# Mutating a minibinder against MSMEG_5790

The target is the uncharacterized protein MSMEG_5790/MSMEI_5637 from Mycolicibacterium smegmatis.

Target sequence: MPAGVDLEKETVITGRVVDGSGQAVGGAFVRLLDGSDEFTAEVVASATGDFRFFAAPGTWTVRALSSAGNGNVTVAPTGAGIHEVDVKVA

Starting binder sequence: DYLSKEEVFKLVREISEKYFPNTQIIVMVRGKKFEKEKVLKGILETLKYYKENAPDADFILFQFKN

The predicted pose of the binder on its target:
Amino acid sequence: MPAGVDLEKETVITGRVVDGSGQAVGGAFVRLLDGSDEFTAEVVASATGDFRFFAAPGTWTVRALSSAGNGNVTVAPTGAGIHEVDVKVA
Amino acid sequence: DYLSKEEVFKLVREISEKYFPNTQIIVMVRGKKFEKEKVLKGILETLKYYKENAPDADFILFQFKN
Repeated sequence: MPAGVDLEKETVITGRVVDGSGQAVGGAFVRLLDGSDEFTAEVVASATGDFRFFAAPGTWTVRALSSAGNGNVTVAPTGAGIHEVDVKVA
Repeated sequence: DYLSKEEVFKLVREISEKYFPNTQIIVMVRGKKFEKEKVLKGILETLKYYKENAPDADFILFQFKN
């Protein structure tokens, strides 16, 4: 875990971008949209497809845009800690 | 000069990739309009901080709120 991240207070949304066969997709643009679909955050997924966001309790949409296609998933953390979700692109 | 949210994301990535091309860049932006000079100052101060204090960090976090 990176220094300075307090999992007792931070709501972390993390996961991997995968294609239709379940293989990791690196380099995807991953965006976090709030409950009103407002674009709030962005990260480029690692070579192994990993992403993370520092969010808050509530409903969020994680959207991935990649050369292997696009996808999204809804995640609704209820509190602090790590909330893992994968995004399938096609 | 003012930047839209999309322009902030683009500017952060373009600048940060020059100095930290292998580090994951996480950008959070909340608000509607952002003064370009304040955004540029924030980007440069953040990059200086990581270079001096955490050059091996797994990610760099940028946050802009208005």

All structures and binding outcomes described here come from computation, and none has been measured.

## 1. Gln24Met and Leu61Ser

With the starting design as the template, Gln24Met and Leu61Ser are predicted to diminish binding greatly. The binder's Gln24, on its first strand, hydrogen-bonds to target Arg52 and the backbone of Val44 and Asp50, while Leu61, on its second strand, rests against target Phe54. The candidate has no reliable bound structure, perhaps because methionine cannot replace those hydrogen bonds and serine offers little hydrophobic surface.

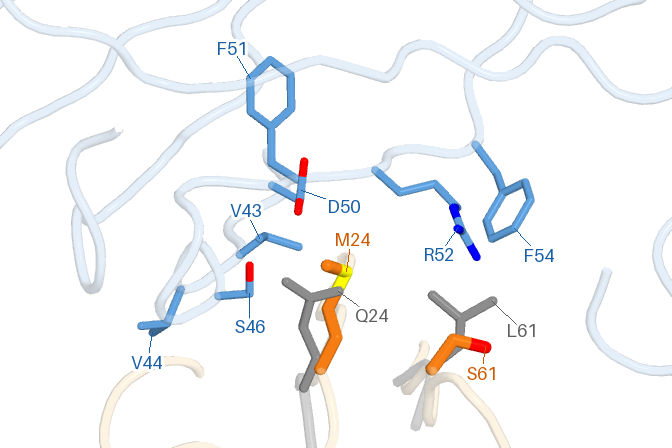
Gln24Met and Leu61Ser near target Val44, Asp50, Arg52 and Phe54, with old side chains gray, new ones orange and target residues blue. Here and below, any dashes link polar atoms that lie close in one sampled model; the text goes by what most predictions agree on, which may be fewer bonds.

## 2. Lys41Gln and Phe59Gln

Pairing Lys41Gln with Phe59Gln is expected to reduce affinity sharply. The binder's Lys41, in the second helix, has no consistent partner, but its second-strand Phe59 lies against target Arg52 and Phe54. Losing that ring seems the likelier cause, although the mutations are not separated and the new contacts are uncertain.

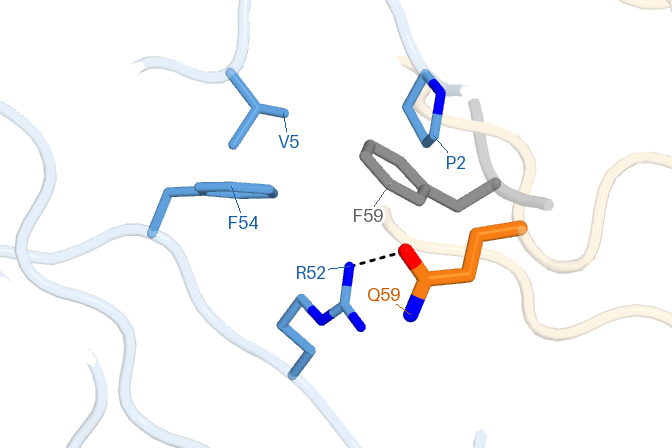
Phe59Gln beside target Pro2, Val5, Arg52 and Phe54.

## 3. Ile26Trp and Arg30Leu

Ile26Trp and Arg30Leu together are predicted to diminish binding severely. On the template's first strand, Ile26 fits against target Val43 and Arg52, and Arg30 leans on target Thr40. No dependable complex emerges for the candidate. Tryptophan may be too bulky for the space that isoleucine fills.

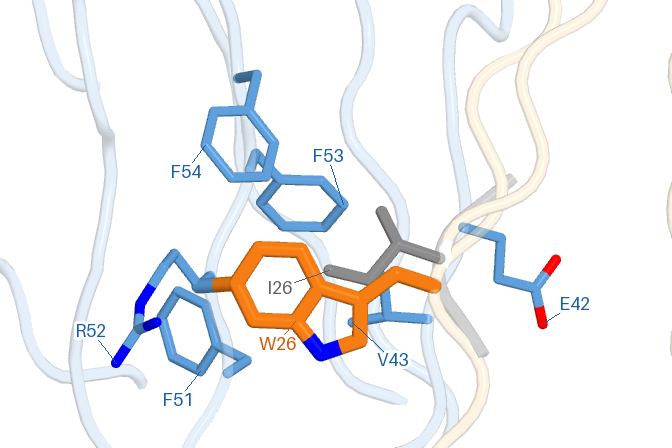
Ile26Trp with target Val43, Arg52 and Phe54.

## 4. Arg13Ile, Val27Arg and Leu61Phe

The combination of Arg13Ile, Val27Arg and Leu61Phe is expected to reduce affinity greatly. Binder Arg13, in the first helix, forms a salt bridge with target Glu42 and touches target Phe29 and Val44. Binder Val27 pairs its backbone with that same glutamate, and Leu61 meets target Phe54. Isoleucine cannot keep the salt bridge, but with the candidate's placement unresolved, any of these mutations could be responsible.

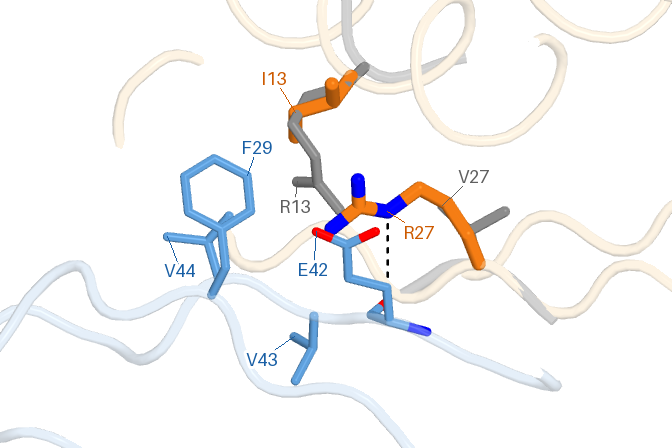
Val27Arg and Arg13Ile near target Phe29, Glu42, Val43 and Val44.

## 5. Val27Tyr, Met28Tyr and Leu61Met

Introducing Val27Tyr, Met28Tyr and Leu61Met is predicted to diminish binding. The binder's Tyr27 keeps the backbone bond to target Glu42 and adds packing there. Its Tyr28 gives up target Thr40 for a hydrogen bond to the backbone of target Phe54, which Met61 still touches.

Despite further gains, including a salt bridge from binder Asp58 to target Arg52, the first helix loses packing: Phe9 leaves target Phe39, and Arg13 leaves target Val44. The larger strand residues may shift how the helix sits.

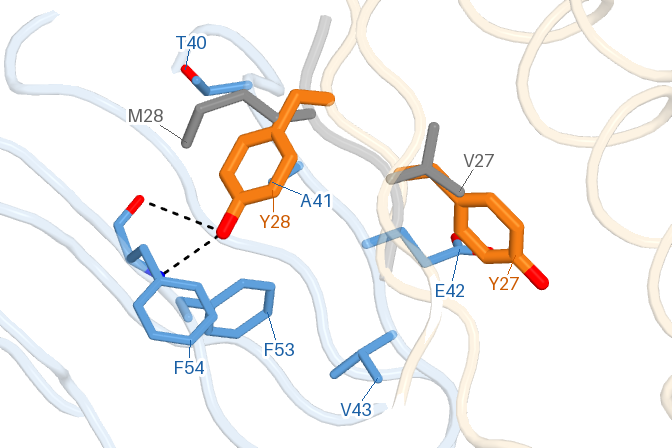
Met28Tyr and Val27Tyr alongside target Thr40, Ala41, Glu42 and Phe54.

## 6. Glu6Asp, Arg13Gly and Gly31His

This candidate carries Glu6Asp, Arg13Gly and Gly31His, a set expected to reduce affinity steeply. The template's first helix makes salt bridges from Glu6 to target Arg31 and from Arg13 to target Glu42, while its loop residue Gly31 only grazes target Glu38. The new arrangement is uncertain, but aspartate shortens the reach of the acid, and glycine removes a charge and tends to destabilize helices.

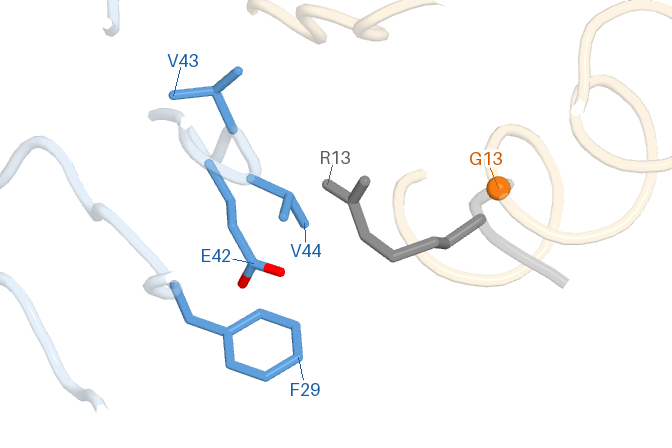
Arg13Gly opposite target Phe29, Glu42 and Val44.

## 7. Val29Leu and Phe59Gln

Binding is predicted to diminish greatly with Val29Leu and Phe59Gln. Binder Val29, on the first strand, makes a backbone hydrogen bond with target Thr40, which leucine could in principle preserve. Suspicion therefore falls again on removing the ring that covers target Arg52 and Phe54, though there is no trustworthy complex to confirm it.

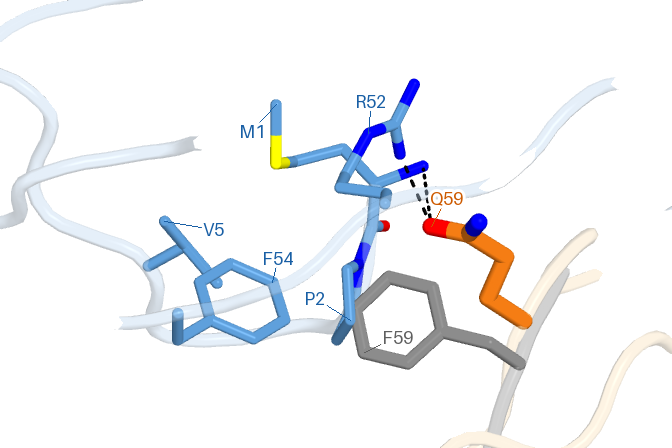
Phe59Gln among target Met1, Pro2, Val5, Arg52 and Phe54.

## 8. Arg30Asn

On its own, Arg30Asn is expected to reduce affinity slightly. The binder's long arginine lies against target Thr40, whereas the shorter asparagine hardly reaches it. Binder Met28 moves from target Thr40 to Phe54, and the first helix loses some packing on target Phe39 and Val44. The small penalty suggests a supporting role for Arg30.

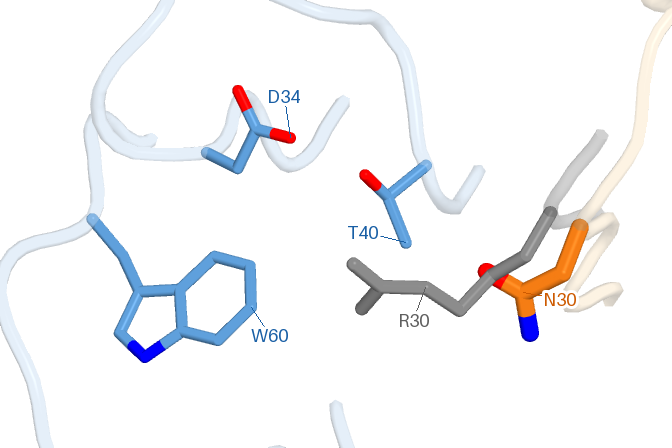
Arg30Asn near target Asp34, Thr40 and Trp60.

## 9. Lys5Arg, Val29Leu and Leu61Val

Together, Lys5Arg, Val29Leu and Leu61Val are predicted to diminish binding sharply. The template's Lys5, in the first helix, forms a salt bridge with target Glu38 and both touches and hydrogen-bonds to target Phe39. Its Val29 and Leu61 meet target Thr40 and Phe54, respectively. Each mutation keeps its chemical class, yet the candidate cannot be placed reliably, which suggests that side-chain shape matters too.

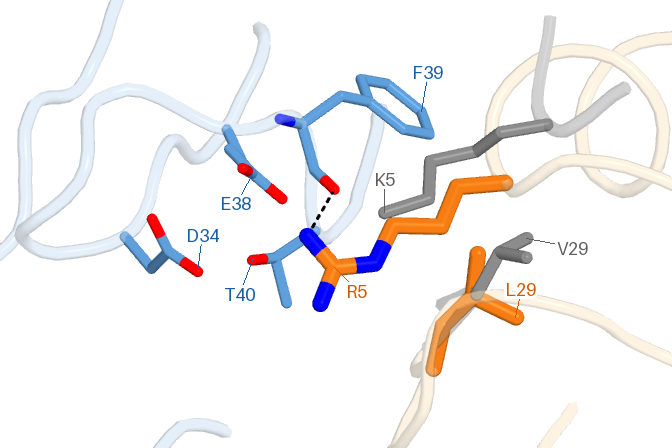
Lys5Arg and Val29Leu with target Glu38, Phe39 and Thr40.

## 10. Arg13Ile and Ile26Asn

Arg13Ile with Ile26Asn is expected to reduce affinity by a wide margin. The binder gives up the charge that pairs with target Glu42 and puts a polar amide where isoleucine meets target Val43 and Arg52. The resulting contacts are unknown, but burying an amide without hydrogen-bond partners is generally costly.

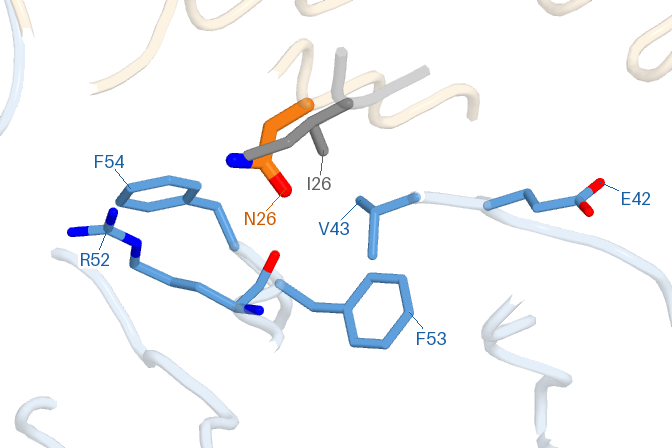
Ile26Asn facing target Glu42, Val43, Arg52 and Phe54.

## 11. Glu6Val

The single mutation Glu6Val is predicted to diminish binding. Binder Glu6 pairs with the positive charge of target Arg31 and rests on target Phe39, and with valine no clear binding mode appears. This isolates position 6 as important, probably for its salt bridge, although valine's poor fit in helices may contribute.

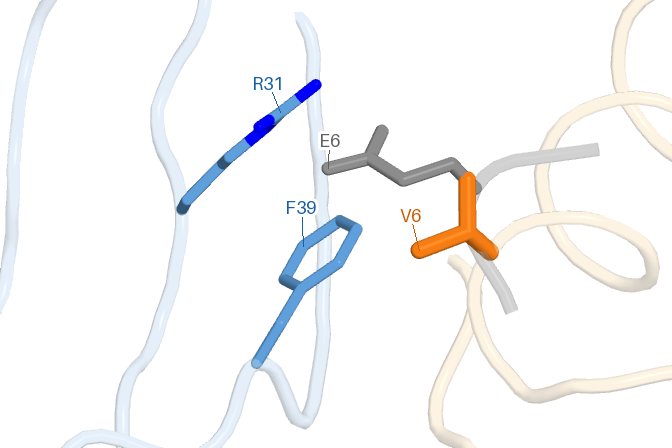
Glu6Val beside target Arg31 and Phe39.

## 12. Glu6Asp, Ile26Thr and Phe59Gln

Combining Glu6Asp, Ile26Thr and Phe59Gln is expected to reduce affinity severely. The acid facing target Arg31 becomes shorter, and the hydrophobic side chains over target Val43, Arg52 and Phe54 become smaller and more polar. The candidate's position on the target is unresolved, and the losses may add up.

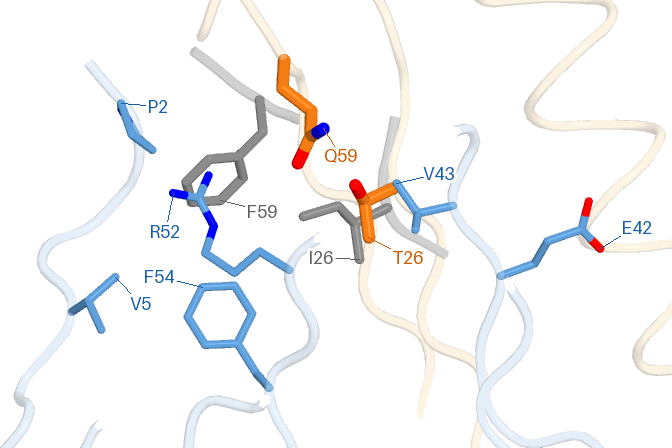
Ile26Thr and Phe59Gln near target Val43, Arg52 and Phe54.

## 13. Ile25Tyr

Ile25Tyr alone is predicted to diminish binding greatly. Binder Ile25, on the first strand, only brushes target Glu42, Val43 and Val44, and the tyrosine version yields no reliable complex. The contacts do not explain so large an effect. One possibility is that the ring disturbs the binder's own fold.

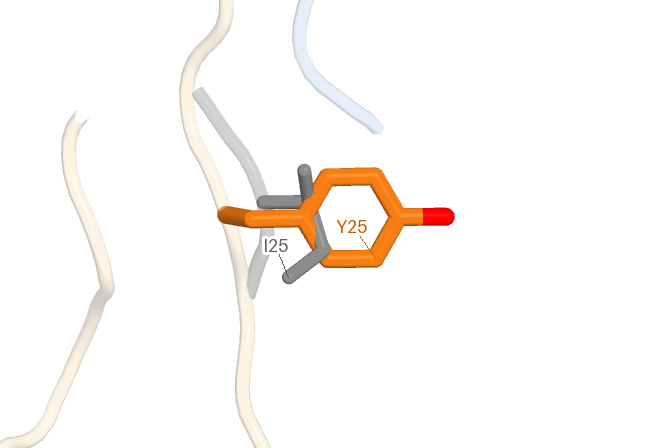
Ile25Tyr, with no target residue near enough to be shown.

## 14. Val29Phe and Phe59Tyr

Val29Phe and Phe59Tyr together are expected to enhance affinity greatly. The binder's new Phe29 keeps the backbone bond to target Thr40 and adds packing against target Phe39 and Thr40. Its Tyr59 covers target Arg52 and Phe54, as phenylalanine does.

The first helix also adjusts. Binder Phe9 trades target Phe39 and Ala41 for the target's Phe29 and Val43, Glu6 gains packing on target Arg31, and Arg13 loses its salt bridge to target Glu42. The added aromatic surface at position 29 is a plausible cause of the gain, though it is not isolated. This candidate becomes the template.

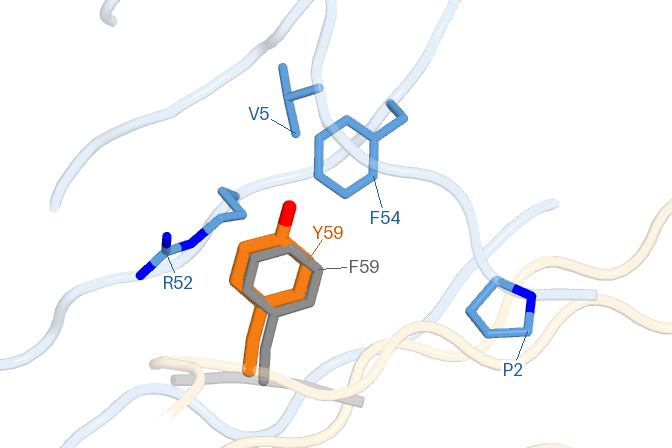
Phe59Tyr next to target Pro2, Val5, Arg52 and Phe54.

## 15. Thr46Gly, Tyr49Asp and Tyr59Gln

On the new template, Thr46Gly, Tyr49Asp and Tyr59Gln are predicted to diminish binding. Binder Gln59 touches target Pro2 and Arg52 and hydrogen-bonds to the latter, but no longer covers target Phe54. In the binder's second helix, position 46 has no lasting partner either way, and Asp49 loses tyrosine's faint contact with target Pro2. Lost packing and a helix loosened by glycine could both contribute.

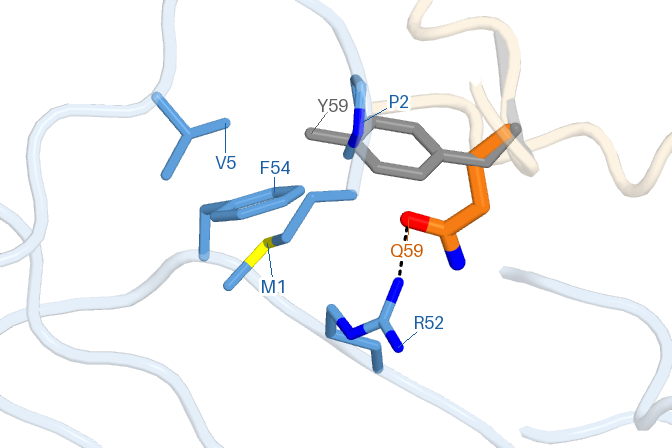
Tyr59Gln with target Met1, Pro2, Arg52 and Phe54.

## 16. Gln63Asn

Gln63Asn is expected to leave affinity essentially unchanged. Neither amide at this second-strand position engages the target consistently. Binder Tyr50 and Leu61 pick up contacts with target Met1 while Ile26 loses target Val43, with no evident net effect. The template keeps Gln63.

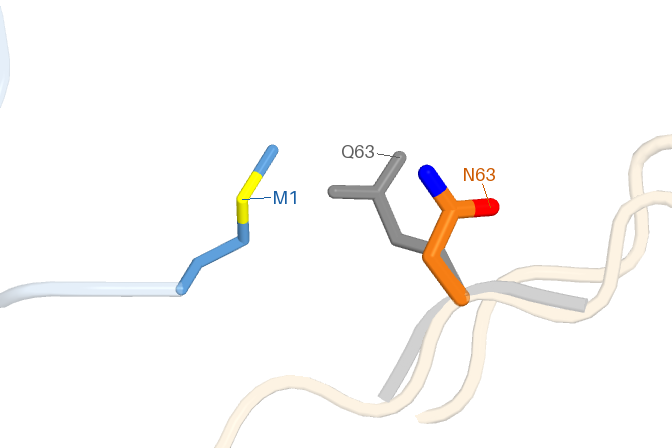
Gln63Asn and target Met1.

## 17. Tyr59Met

The mutation Tyr59Met is predicted to boost binding. Methionine lies against target Arg52 and Phe54 just as tyrosine does, so a ring appears unnecessary here. Binder Asp58 gains a salt bridge with target Arg52, perhaps because its flexible neighbor leaves room, while binder Phe29 loses packing on target Thr40. Met59 enters the template.

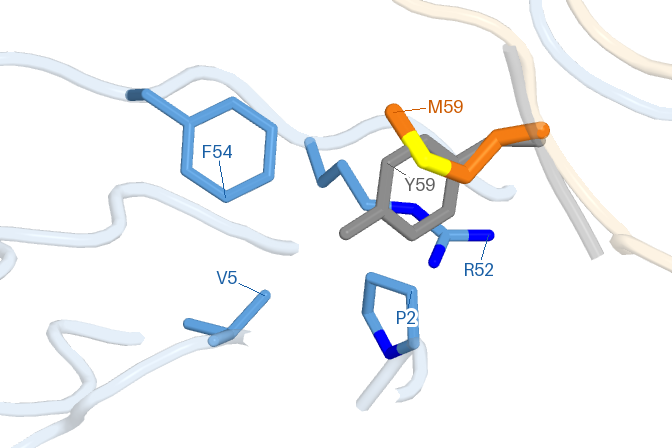
Tyr59Met beside target Pro2, Val5, Arg52 and Phe54.

## 18. Leu44Glu, Met59Phe and Gln63Arg

Taken together, Leu44Glu, Met59Phe and Gln63Arg are expected to enhance affinity slightly. The binder's restored Phe59 still meets target Arg52 and Phe54, but its Asp58 salt bridge disappears. Binder positions 44, in the second helix, and 63 have no stable target contact before or after, so the contacts leave this small gain unexplained. All three mutations join the template.

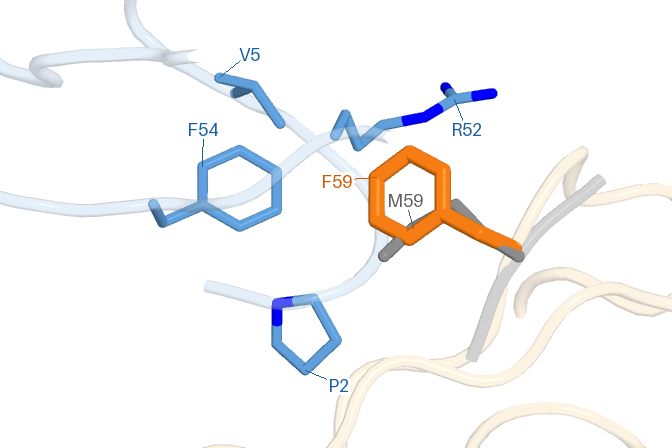
Met59Phe near target Pro2, Val5, Arg52 and Phe54.

## 19. Ile26Ser

Binding is predicted to diminish sharply with Ile26Ser. Serine still touches target Val43 and adds a hydrogen bond to the backbone of target Glu42, but loses isoleucine's contact with target Arg52. Binder Met28 and Leu61 also come away from target Phe54, and Glu6 from target Phe39. Isoleucine's hydrophobic bulk apparently supports the surrounding packing in a way the hydrogen bond cannot, and the template retains it.

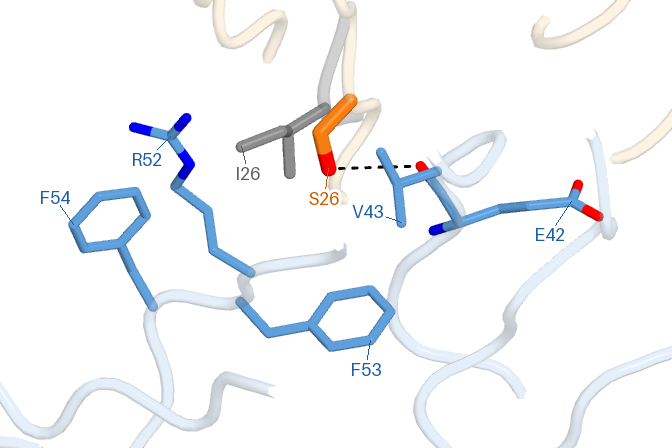
Ile26Ser among target Glu42, Val43, Arg52 and Phe54.

## The resulting design

The best design is candidate 18, which is predicted to bind far better than the start. It carries Val29Phe, Leu44Glu and Gln63Arg, with position 59 back at phenylalanine after passing through tyrosine and methionine.

Final binder sequence: DYLSKEEVFKLVREISEKYFPNTQIIVMFRGKKFEKEKVLKGIEETLKYYKENAPDADFILFRFKN

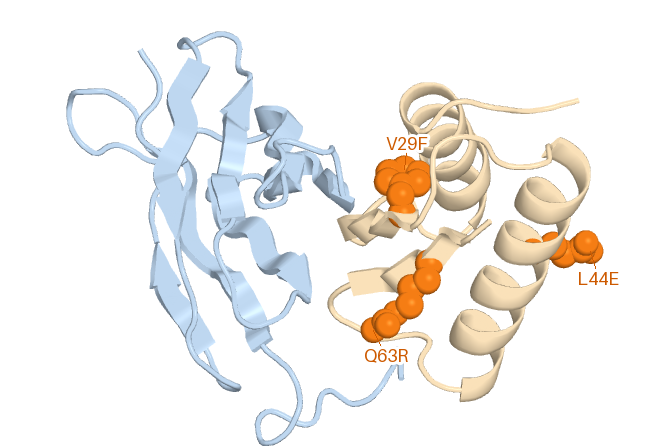
The whole final complex, with the target pale blue, the binder pale orange and the side chains that differ from the start as orange spheres.

## What this target wants from a binder

The predictions favor a binder strand whose backbone pairs with target Glu42 and Thr40 through positions 27 and 29. Phenylalanine at binder position 29 adds packing on target Phe39 and is the likeliest source of the overall gain, though it is never tested alone.

Over target Val43, Arg52 and Phe54, they favor hydrophobic binder side chains: Ile26, Met28, Leu61, and phenylalanine or methionine at 59, where tyrosine is also accommodated. Around this patch, binder Gln24 supplies hydrogen bonds to the target backbone, and Lys5 and Glu6 complement the charges of target Glu38 and Arg31. Binder Phe9 and Arg13 cover target Val44, while the Arg13 salt bridge appears dispensable.

The clearest mutations to avoid, each predicted to diminish binding by itself, are Ile26Ser, Ile25Tyr, Glu6Val and, more mildly, Arg30Asn. Glutamine at 59, the other replacements tried at 26 and the loss of Arg13 also fare poorly, but only in combinations, so the case against each is less certain.